Target, a segment of cell division control protein 53 (Cdc53) from Saccharomyces cerevisiae: GSNKRLTEDERIEKELNTERQIFLEACIVRIMKAKRNLPHTTLVNECIAQSHQRFNAKVSMVKRAIDSLIQKGYLQRGDDGESYAYLA

Starting binder, a 119-residue nanobody: QVKLQESGGGLVQPGESLTLSCAVSVRLDDAILIGWYRQAPGKQREMVASILGRDGTSYLDSVKGRFTVSRDNTKNTVKLQMNSLKPEDTAIYYCNAGIDGSGSLKDYWGQGTQVTVSS

Backbone model:
């Protein structure tokens, strides 16, 4: 029925978005492991470029991935609020 | 070249367990993201479990609490412990690695191993 189709479509989209966020997190970790410190705009642009092999990432997706990595302790927001540092 | 080789698939009854293993031909220390995907007939491939960095695990909602992904850097292997298997877990399971390469993250896939849970 229609309810199953709507639920299945929502489940598929959620799973795809979760997969994409994890891939973006991996791109960000790779970038920041190499650079150690980077301005927000530079990190976002590099992440979009590296993820293009899989999908066209939106800036909002990259921002969420950065926030997730800060919450997980991989990144620290800089004192100026415009940069990030790698924590490992 | 980087090679990923899965093993451990097979036919099992519902409720049983399997352990999948993925041998990686390069040091796992160089892997940024490693994990397991699966694809059932007629469905899109979906990420089942992943490890970001050393210990950042993530799981598909339908397998949380039943599956555990782990890595053994000494043996250059990634494992997926699958407990309480259900018919809906039937799929080809692929090992995937995003490995730090010159200038970019390089994405590698295994050939897959079949897991069949009888109905």
């Amino acid at each position: 029925g229609s309810n199953k189709r709507l639920t299945e479509d929502e489940r598929i989209e959620k799973e795809l978005n979760t997969e994409r966020q994890i891939f973006l997190e991996a791109c960000i970790v790779r970038i920041m492991k190499a650079k150690r410190n980077l301005p927000h705009t530079t990190l976002v642009n590099e992440c979009i470029a590296q993820s293009h092999q899989r999908f066209n990432a939106k800036v909002s997706m990259v921002k969420r991935a950065i926030d997730s990595l800060i919450q997980k302790g991989y990144l620290q927001r800089g004192d100026d609020g415009e940069s990030y540092a790698y924590l490992a | 070249q980087v090679k990923l080789q899965e093993s451990g698939g097979g036919l099992v009854q519902p409720g049983e367990s399997l352990t999948l293993s993925c041998a990686v031909s390069v040091r796992l220390d160089d892997a940024i993201l490693i994990g397991w995907y699966r694809q059932a007939p007629g469905k899109q491939r979906e990420m089942v479990a992943s490890i970001l960095g050393r210990d950042g695990t993530s799981y598909l909602d339908s397998v949380k609490g039943r599956f555990t992904v782990s890595r053994d850097n000494t043996k250059n292997t990634v494992k997926l412990q699958m407990n309480s298997l259900k018919p809906e877990d039937t799929a080809i399971y692929y090992c995937n690695a995003g490995i730090d390469g010159s200038g970019s993250l390089k994405d590698y896939w295994g050939q897959g191993t079949q897991v069949t849970v009888s109905s």

The site is mostly helical. Target Ile22, Phe23, Ala26, Cys27 and Val29 form a nonpolar patch, surrounded by Glu15, Glu19, Glu25, Arg30, Arg54, Lys72 and the loop residue Tyr74. Both chains are numbered sequentially, without an antibody numbering scheme. All structures and binding effects here are predicted by computation, and none is measured. Each design modifies the incumbent, the best design so far, and is compared with it.

## Design 1

Leu52Tyr + Ser102Lys ranks far worse than the starting binder. In CDR2, Leu52 packs against target Glu25, Ala26, Val29 and Tyr74, while Ser102 in CDR3 only grazes target Arg30. The variant has no reliable pose. The ring may crowd the leucine's niche, or the lysine may be repelled by Arg30.

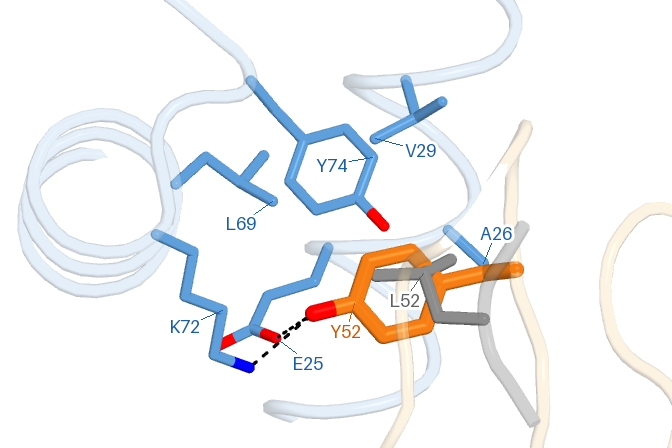
Leu52Tyr near target Glu25, Ala26, Val29 and Tyr74, with the old side chain gray, the new one orange and target residues blue. The close-ups each come from a single predicted structure, whose polar contacts are dashed; a bond that most other predictions lack is treated as absent in the text.

## Design 2

Leu33Ser + Ser50Leu has a strongly negative predicted effect. Leu33 in CDR1 covers target Ile22 and Ala26, and Ser50 in CDR2 lightly touches Ile22. No dependable pose emerges, so lost nonpolar cover at 33 and added bulk at 50 are both only possible causes.

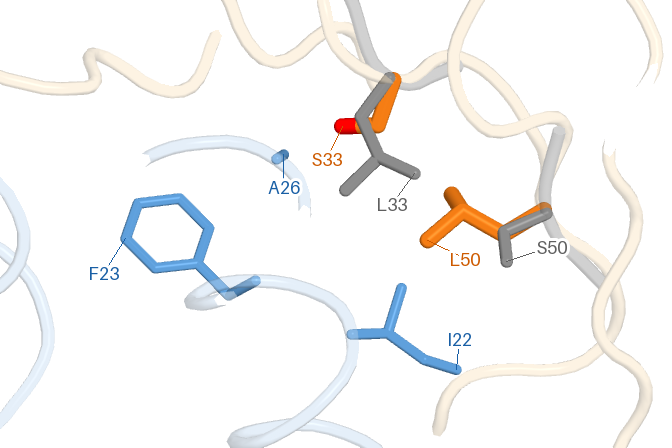
Leu33Ser + Ser50Leu laid onto the earlier pose, with target Ile22, Phe23 and Ala26.

## Design 3

Gly56Ser is predicted to be neutral. This CDR2 glycine brushes target Tyr74, and serine brushes both Tyr74 and Lys72 without forming a firm contact. The starting binder remains the incumbent.

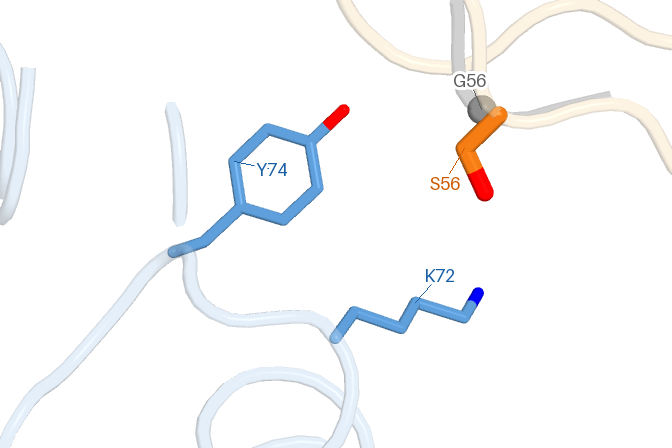
Gly56Ser with target Lys72 and Tyr74.

## Design 4

Gly56Glu + Gly103Asn scores far below the incumbent. Gly56 lies at the edge of target Tyr74, and Gly103 in CDR3 skims target Arg30 and Gln50. Either larger residue could restrict its loop, but the pose is too uncertain to tell.

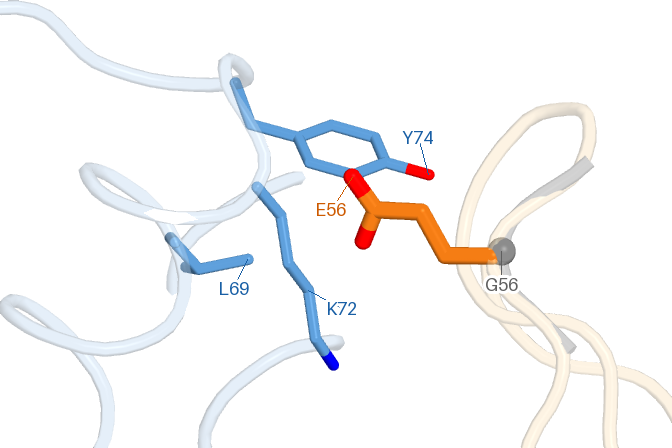
Gly56Glu laid onto the earlier pose, with target Leu69, Lys72 and Tyr74.

## Design 5

Ile32Val + Gly103His ranks lower. Ile32 in CDR1 packs against target Ala26, Val29 and Arg30, whereas valine, one carbon shorter, reaches only the first two. His103 still grazes Arg30 but no longer Gln50. Reduced packing is a plausible cause, though neither substitution is tested alone.

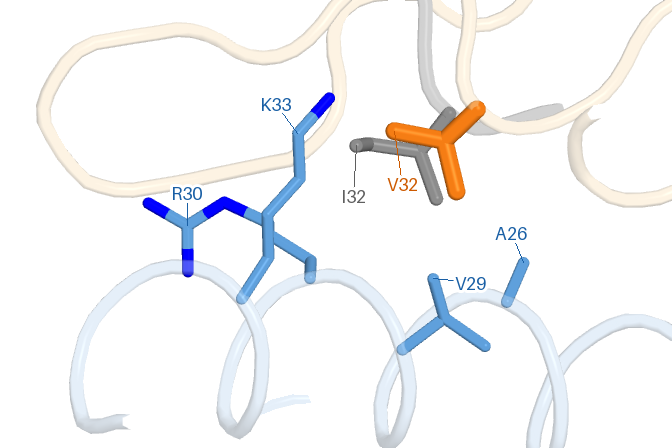
Ile32Val with target Ala26, Val29, Arg30 and Lys33.

## Design 6

Gly98Leu + Gly101Ala ranks far higher and becomes the incumbent. Gly98 in CDR3 has no stable target contact, but leucine packs against target Phe23. Ala101 gives up the glycine's backbone hydrogen bond to target Arg30, the pose shifts, and binder Leu33 leaves target Ala26. Covering an aromatic ring with leucine is a likely benefit, and replacing two glycines may also stiffen the loop. Their shares of the gain are unresolved.

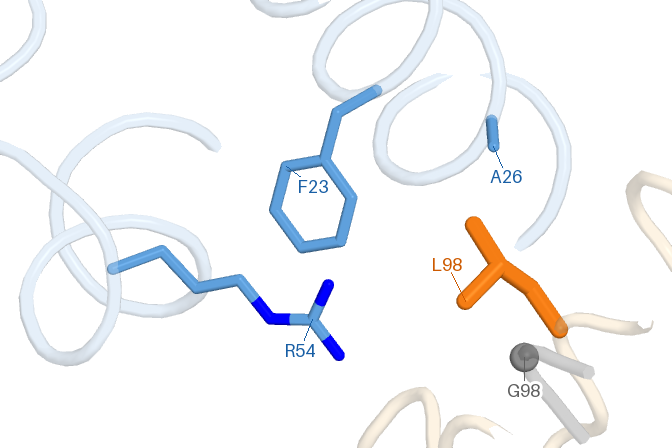
Gly98Leu with target Phe23, Ala26 and Arg54.

## Design 7

Ser58Tyr + Ser104Arg is predicted to be beneficial, and both are carried forward. Ser58 in CDR2 only skims target Ile22 and Lys72, while tyrosine lays its ring against Thr18 and Ile22. In CDR3, Arg104 adds glancing contacts with target Arg30 and Gln50 to the serine's with Gln53. The tyrosine makes the more substantial contact, but this pair cannot establish its effect.

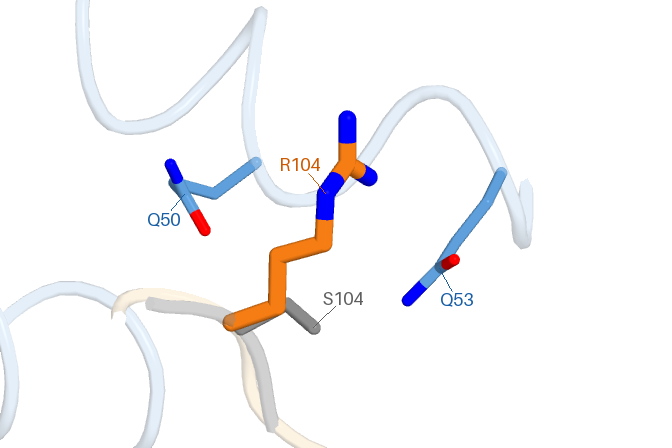
Ser104Arg with target Gln50 and Gln53.

## Design 8

Asp100Gln + Arg104Leu ranks worse. Asp100 in CDR3 packs against target Arg30 and forms a salt bridge with it, which uncharged glutamine cannot do. The binder adopts a different pose, with Gln100 on target Ile22 and Leu104 on target Lys72, away from the arginine's light contacts. The charge pair may help hold the incumbent's orientation.

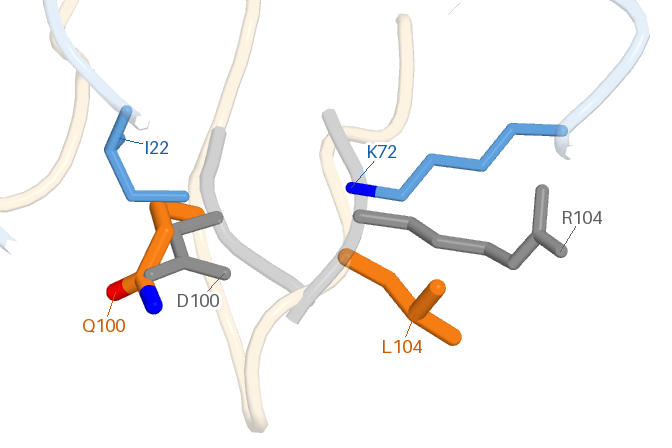
Asp100Gln + Arg104Leu with target Ile22 and Lys72, the old binder laid onto the new pose.

## Design 9

Ile34Val + Lys106Gln scores level with the incumbent and is not kept. Neither position, in CDR1 and CDR3 respectively, holds a steady target contact before or after. Binder Leu33 and Tyr37 gain packing on target Ala26 and Glu19, while binder Met47 loses its backbone hydrogen bond to Glu19, with no apparent net effect.

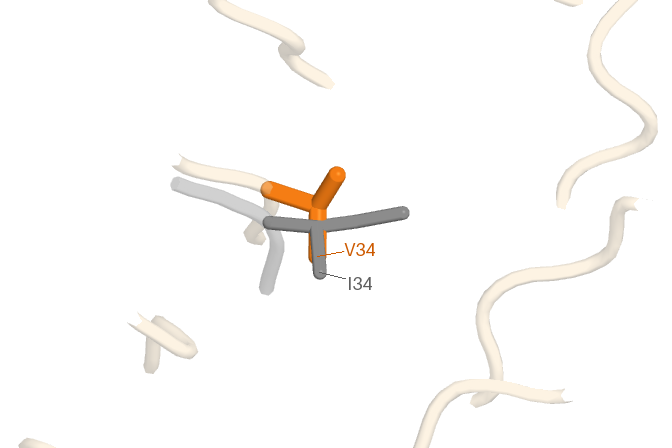
Ile34Val, with no target residue close enough to draw.

## Design 10

For Leu52Val + Tyr58His, the predicted effect is strongly negative. Val52 retains the leucine's packing on target Glu25 and Ala26 and its backbone hydrogen bond to Tyr74. His58 keeps target Ile22 but trades Thr18 for hydrogen bonds to Glu25 and Lys72. Elsewhere, binder Ile32 loses target Val29, and binder Leu105 loses Ala26 and Cys27. The new polar contacts seem a poor exchange for this nonpolar packing.

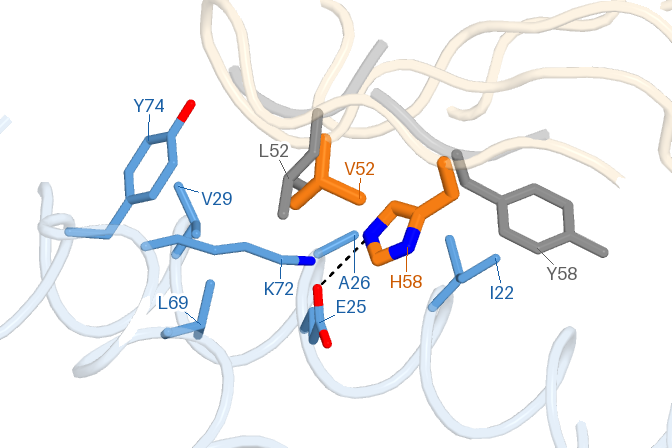
Leu52Val + Tyr58His with target Ile22, Glu25, Ala26, Lys72 and Tyr74.

## Design 11

Leu52Met ranks far lower. Methionine makes the same contacts with target Glu25, Ala26 and Tyr74, although backbone hydrogen bonds disappear from binder Gly56 to target Tyr74 and from binder Leu105 to target Gln53. These changes hardly explain so large a drop. With tyrosine and valine also appearing in poorer designs, the niche may favor leucine's particular shape.

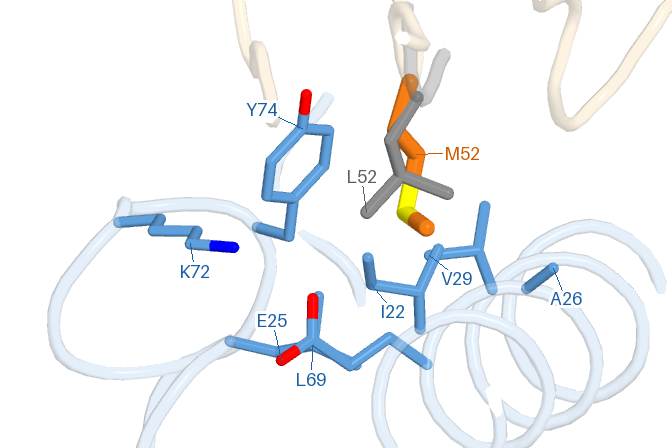
Leu52Met with target Glu25, Ala26, Val29 and Tyr74.

## Design 12

Leu33Ile is predicted to be strongly deleterious. Isoleucine keeps target Ile22 and adds Ala26. However, binder Met47 comes off Ile22, and binder Tyr58 exchanges packing on target Thr18 for a hydrogen bond to Glu25. Branching nearer the backbone may change how the binder sits on the helix, costing more than the local gain.

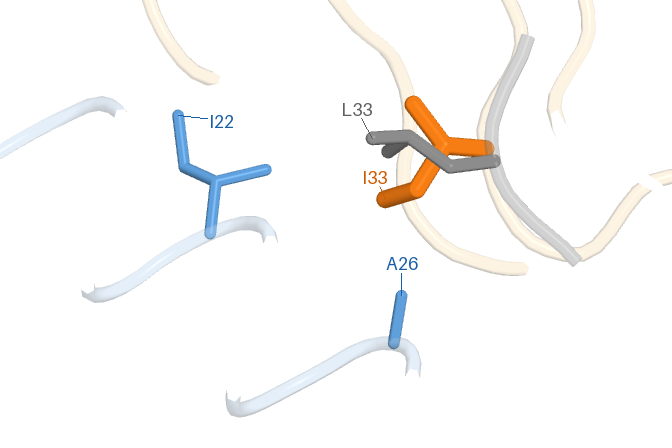
Leu33Ile with target Ile22 and Ala26.

## Design 13

Leu98Arg scores below the incumbent. Packing on target Phe23 is lost, and the new positive charge lies near target Arg54. Binder Met47 also leaves target Glu19 and Ile22, while binder Tyr58 moves from Thr18 toward Glu25 and Lys72. Lost packing and charge repulsion both suggest that position 98 suits a nonpolar residue.

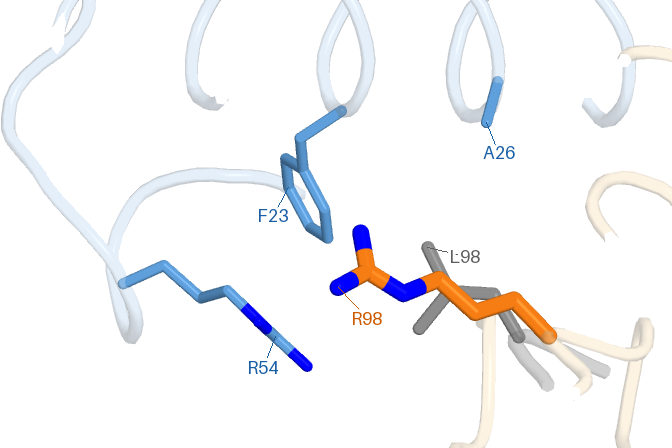
Leu98Arg with target Phe23, Ala26 and Arg54.

## Design 14

Asp107Gln leaves the ranking essentially unchanged and is not adopted. The salt bridge from this CDR3 position to target Arg54 becomes a hydrogen bond, so a neutral polar partner appears sufficient. Binder Leu105 loses its backbone hydrogen bond to target Gln53 without evident cost.

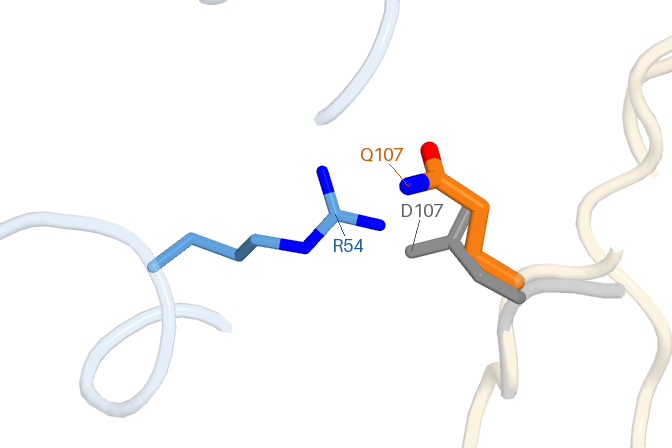
Asp107Gln with target Arg54.

## Design 15

Leu33Ile + Tyr58Ala ranks far worse. Both original side chains pack against target Ile22, and Tyr58 also covers Thr18, a reach that alanine lacks. No reliable pose is found. Since Leu33Ile alone already ranks far lower, the cost of removing the tyrosine remains unknown.

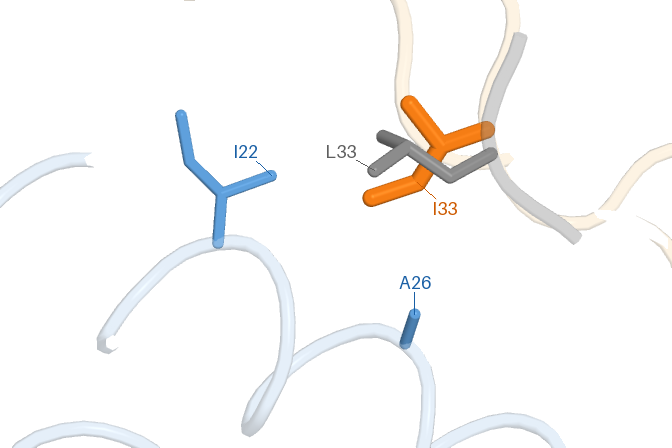
Leu33Ile with target Ile22 and Ala26.

## Design 16

Gly56Ser now has a positive predicted effect and joins the incumbent. Serine keeps the glycine's backbone hydrogen bond to target Tyr74, packs against that residue and hydrogen-bonds to target Lys72. The binder's own Arg54 gains a backbone hydrogen bond to Tyr74, while binder Leu105 loses its bond to target Gln53. The same substitution is neutral in Design 3, so the intervening changes probably bring CDR2 into a position where a small polar side chain is useful.

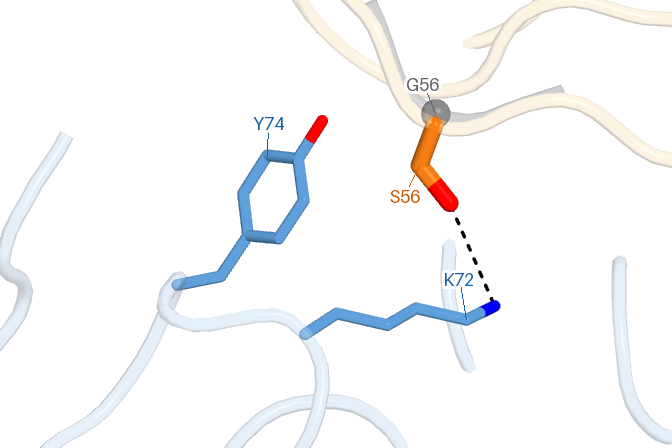
Gly56Ser with target Lys72 and Tyr74.

## Design 17

Arg104Gln is predicted to be neutral, and arginine stays. Arginine brushes target Arg30 and Gln50, glutamine only Arg30, and binder Asp55 loses a hydrogen bond to target Tyr74. The charge at 104 seems dispensable, which hints that Tyr58 matters more to the gain in Design 7.

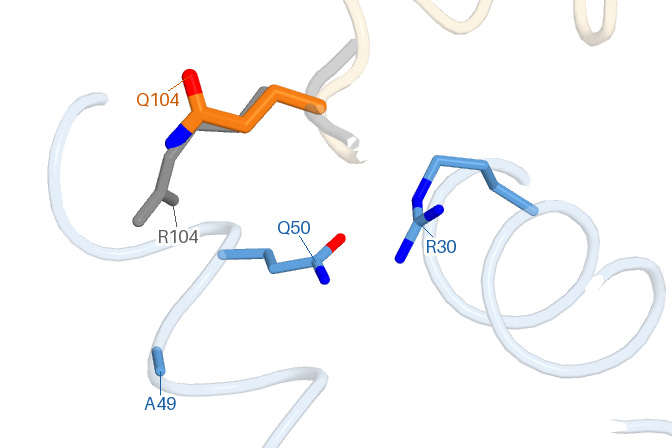
Arg104Gln with target Arg30, Ala49 and Gln50.

## Design 18

Leu33Tyr ranks lower. Tyrosine packs against target Ile22 as leucine does, and binder Met47 loses its backbone hydrogen bond to target Glu19. That bond also disappears in the neutral Design 9, so the contacts leave this result unexplained. Serine, isoleucine and tyrosine at 33 all occur in poorer designs, suggesting a preference for leucine's shape.

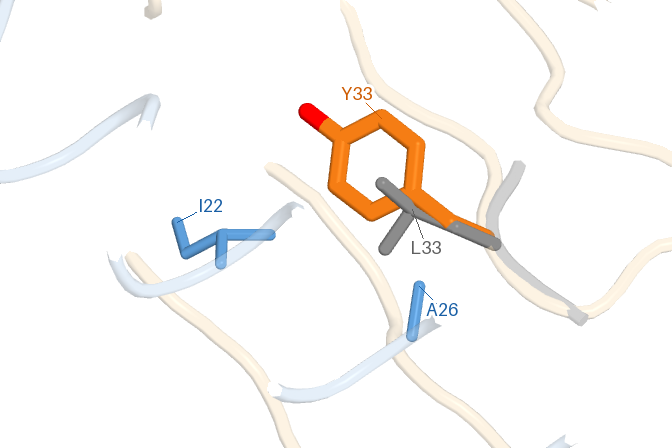
Leu33Tyr with target Ile22 and Ala26.

## Design 19

Ser50Lys scores below the incumbent. Serine grazes target Ile22, whereas lysine finds no steady partner. The salt bridge from binder Glu46 to target Arg11 is lost, as are hydrogen bonds from binder Met47 to target Glu19 and from binder Ser56 to target Lys72. New contacts from binder Leu33, Tyr37 and Ser56 do not compensate. As with leucine in Design 2, a larger residue here may disturb its neighbors.

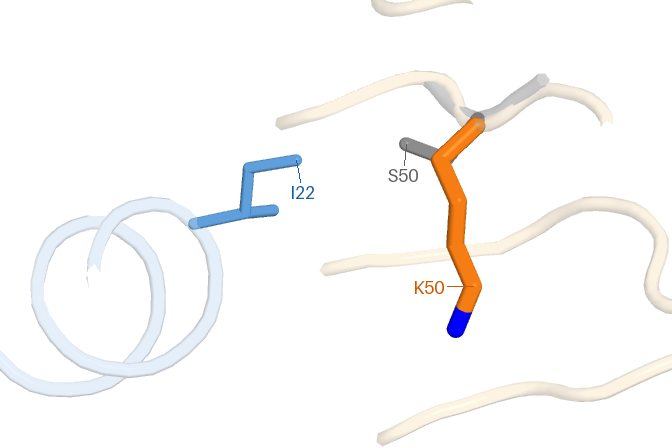
Ser50Lys with target Ile22.

## Final design and target preferences

Design 16 is the best overall, with a confidently predicted interface and a rank far above the starting binder. It carries Gly56Ser + Ser58Tyr + Gly98Leu + Gly101Ala + Ser104Arg.

Final sequence: QVKLQESGGGLVQPGESLTLSCAVSVRLDDAILIGWYRQAPGKQREMVASILGRDSTYYLDSVKGRFTVSRDNTKNTVKLQMNSLKPEDTAIYYCNALIDASGRLKDYWGQGTQVTVSS

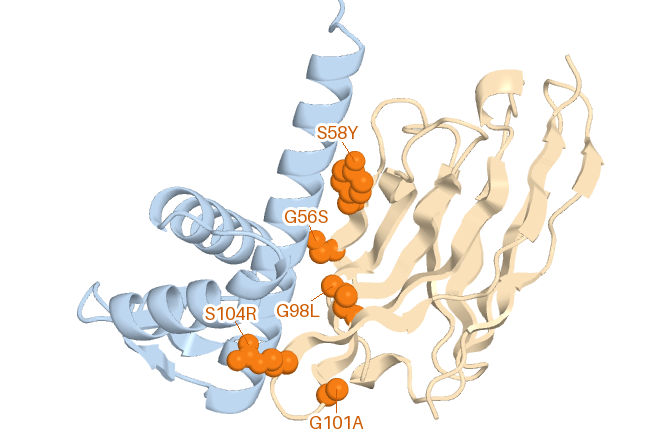
The final complex, with the target pale blue, the binder pale orange and side chains that differ from the start as orange spheres.

The predictions favor closely fitted nonpolar side chains over the target's helical patch. Binder Leu33, Met47 and Tyr58 surround target Ile22, and binder Leu98 covers Phe23. Binder Ile32, Leu52 and Leu105 share the surface around target Ala26. Shape appears especially important at binder positions 33 and 52, where even conservative replacements for leucine rank far lower.

Around this patch, the favored binder has a small polar Ser56 beside target Lys72 and Tyr74, and an acidic Asp100 facing target Arg30, although that aspartate is never tested alone. Framework Glu46 and Asp61 pair with target Arg11 and Lys14. Binder positions 104 and 107 accept glutamine, and 34 and 106 tolerate the changes tried.

The predictions argue against a positive charge at binder position 98, a large side chain at 50, and trading central packing for extra hydrogen bonds.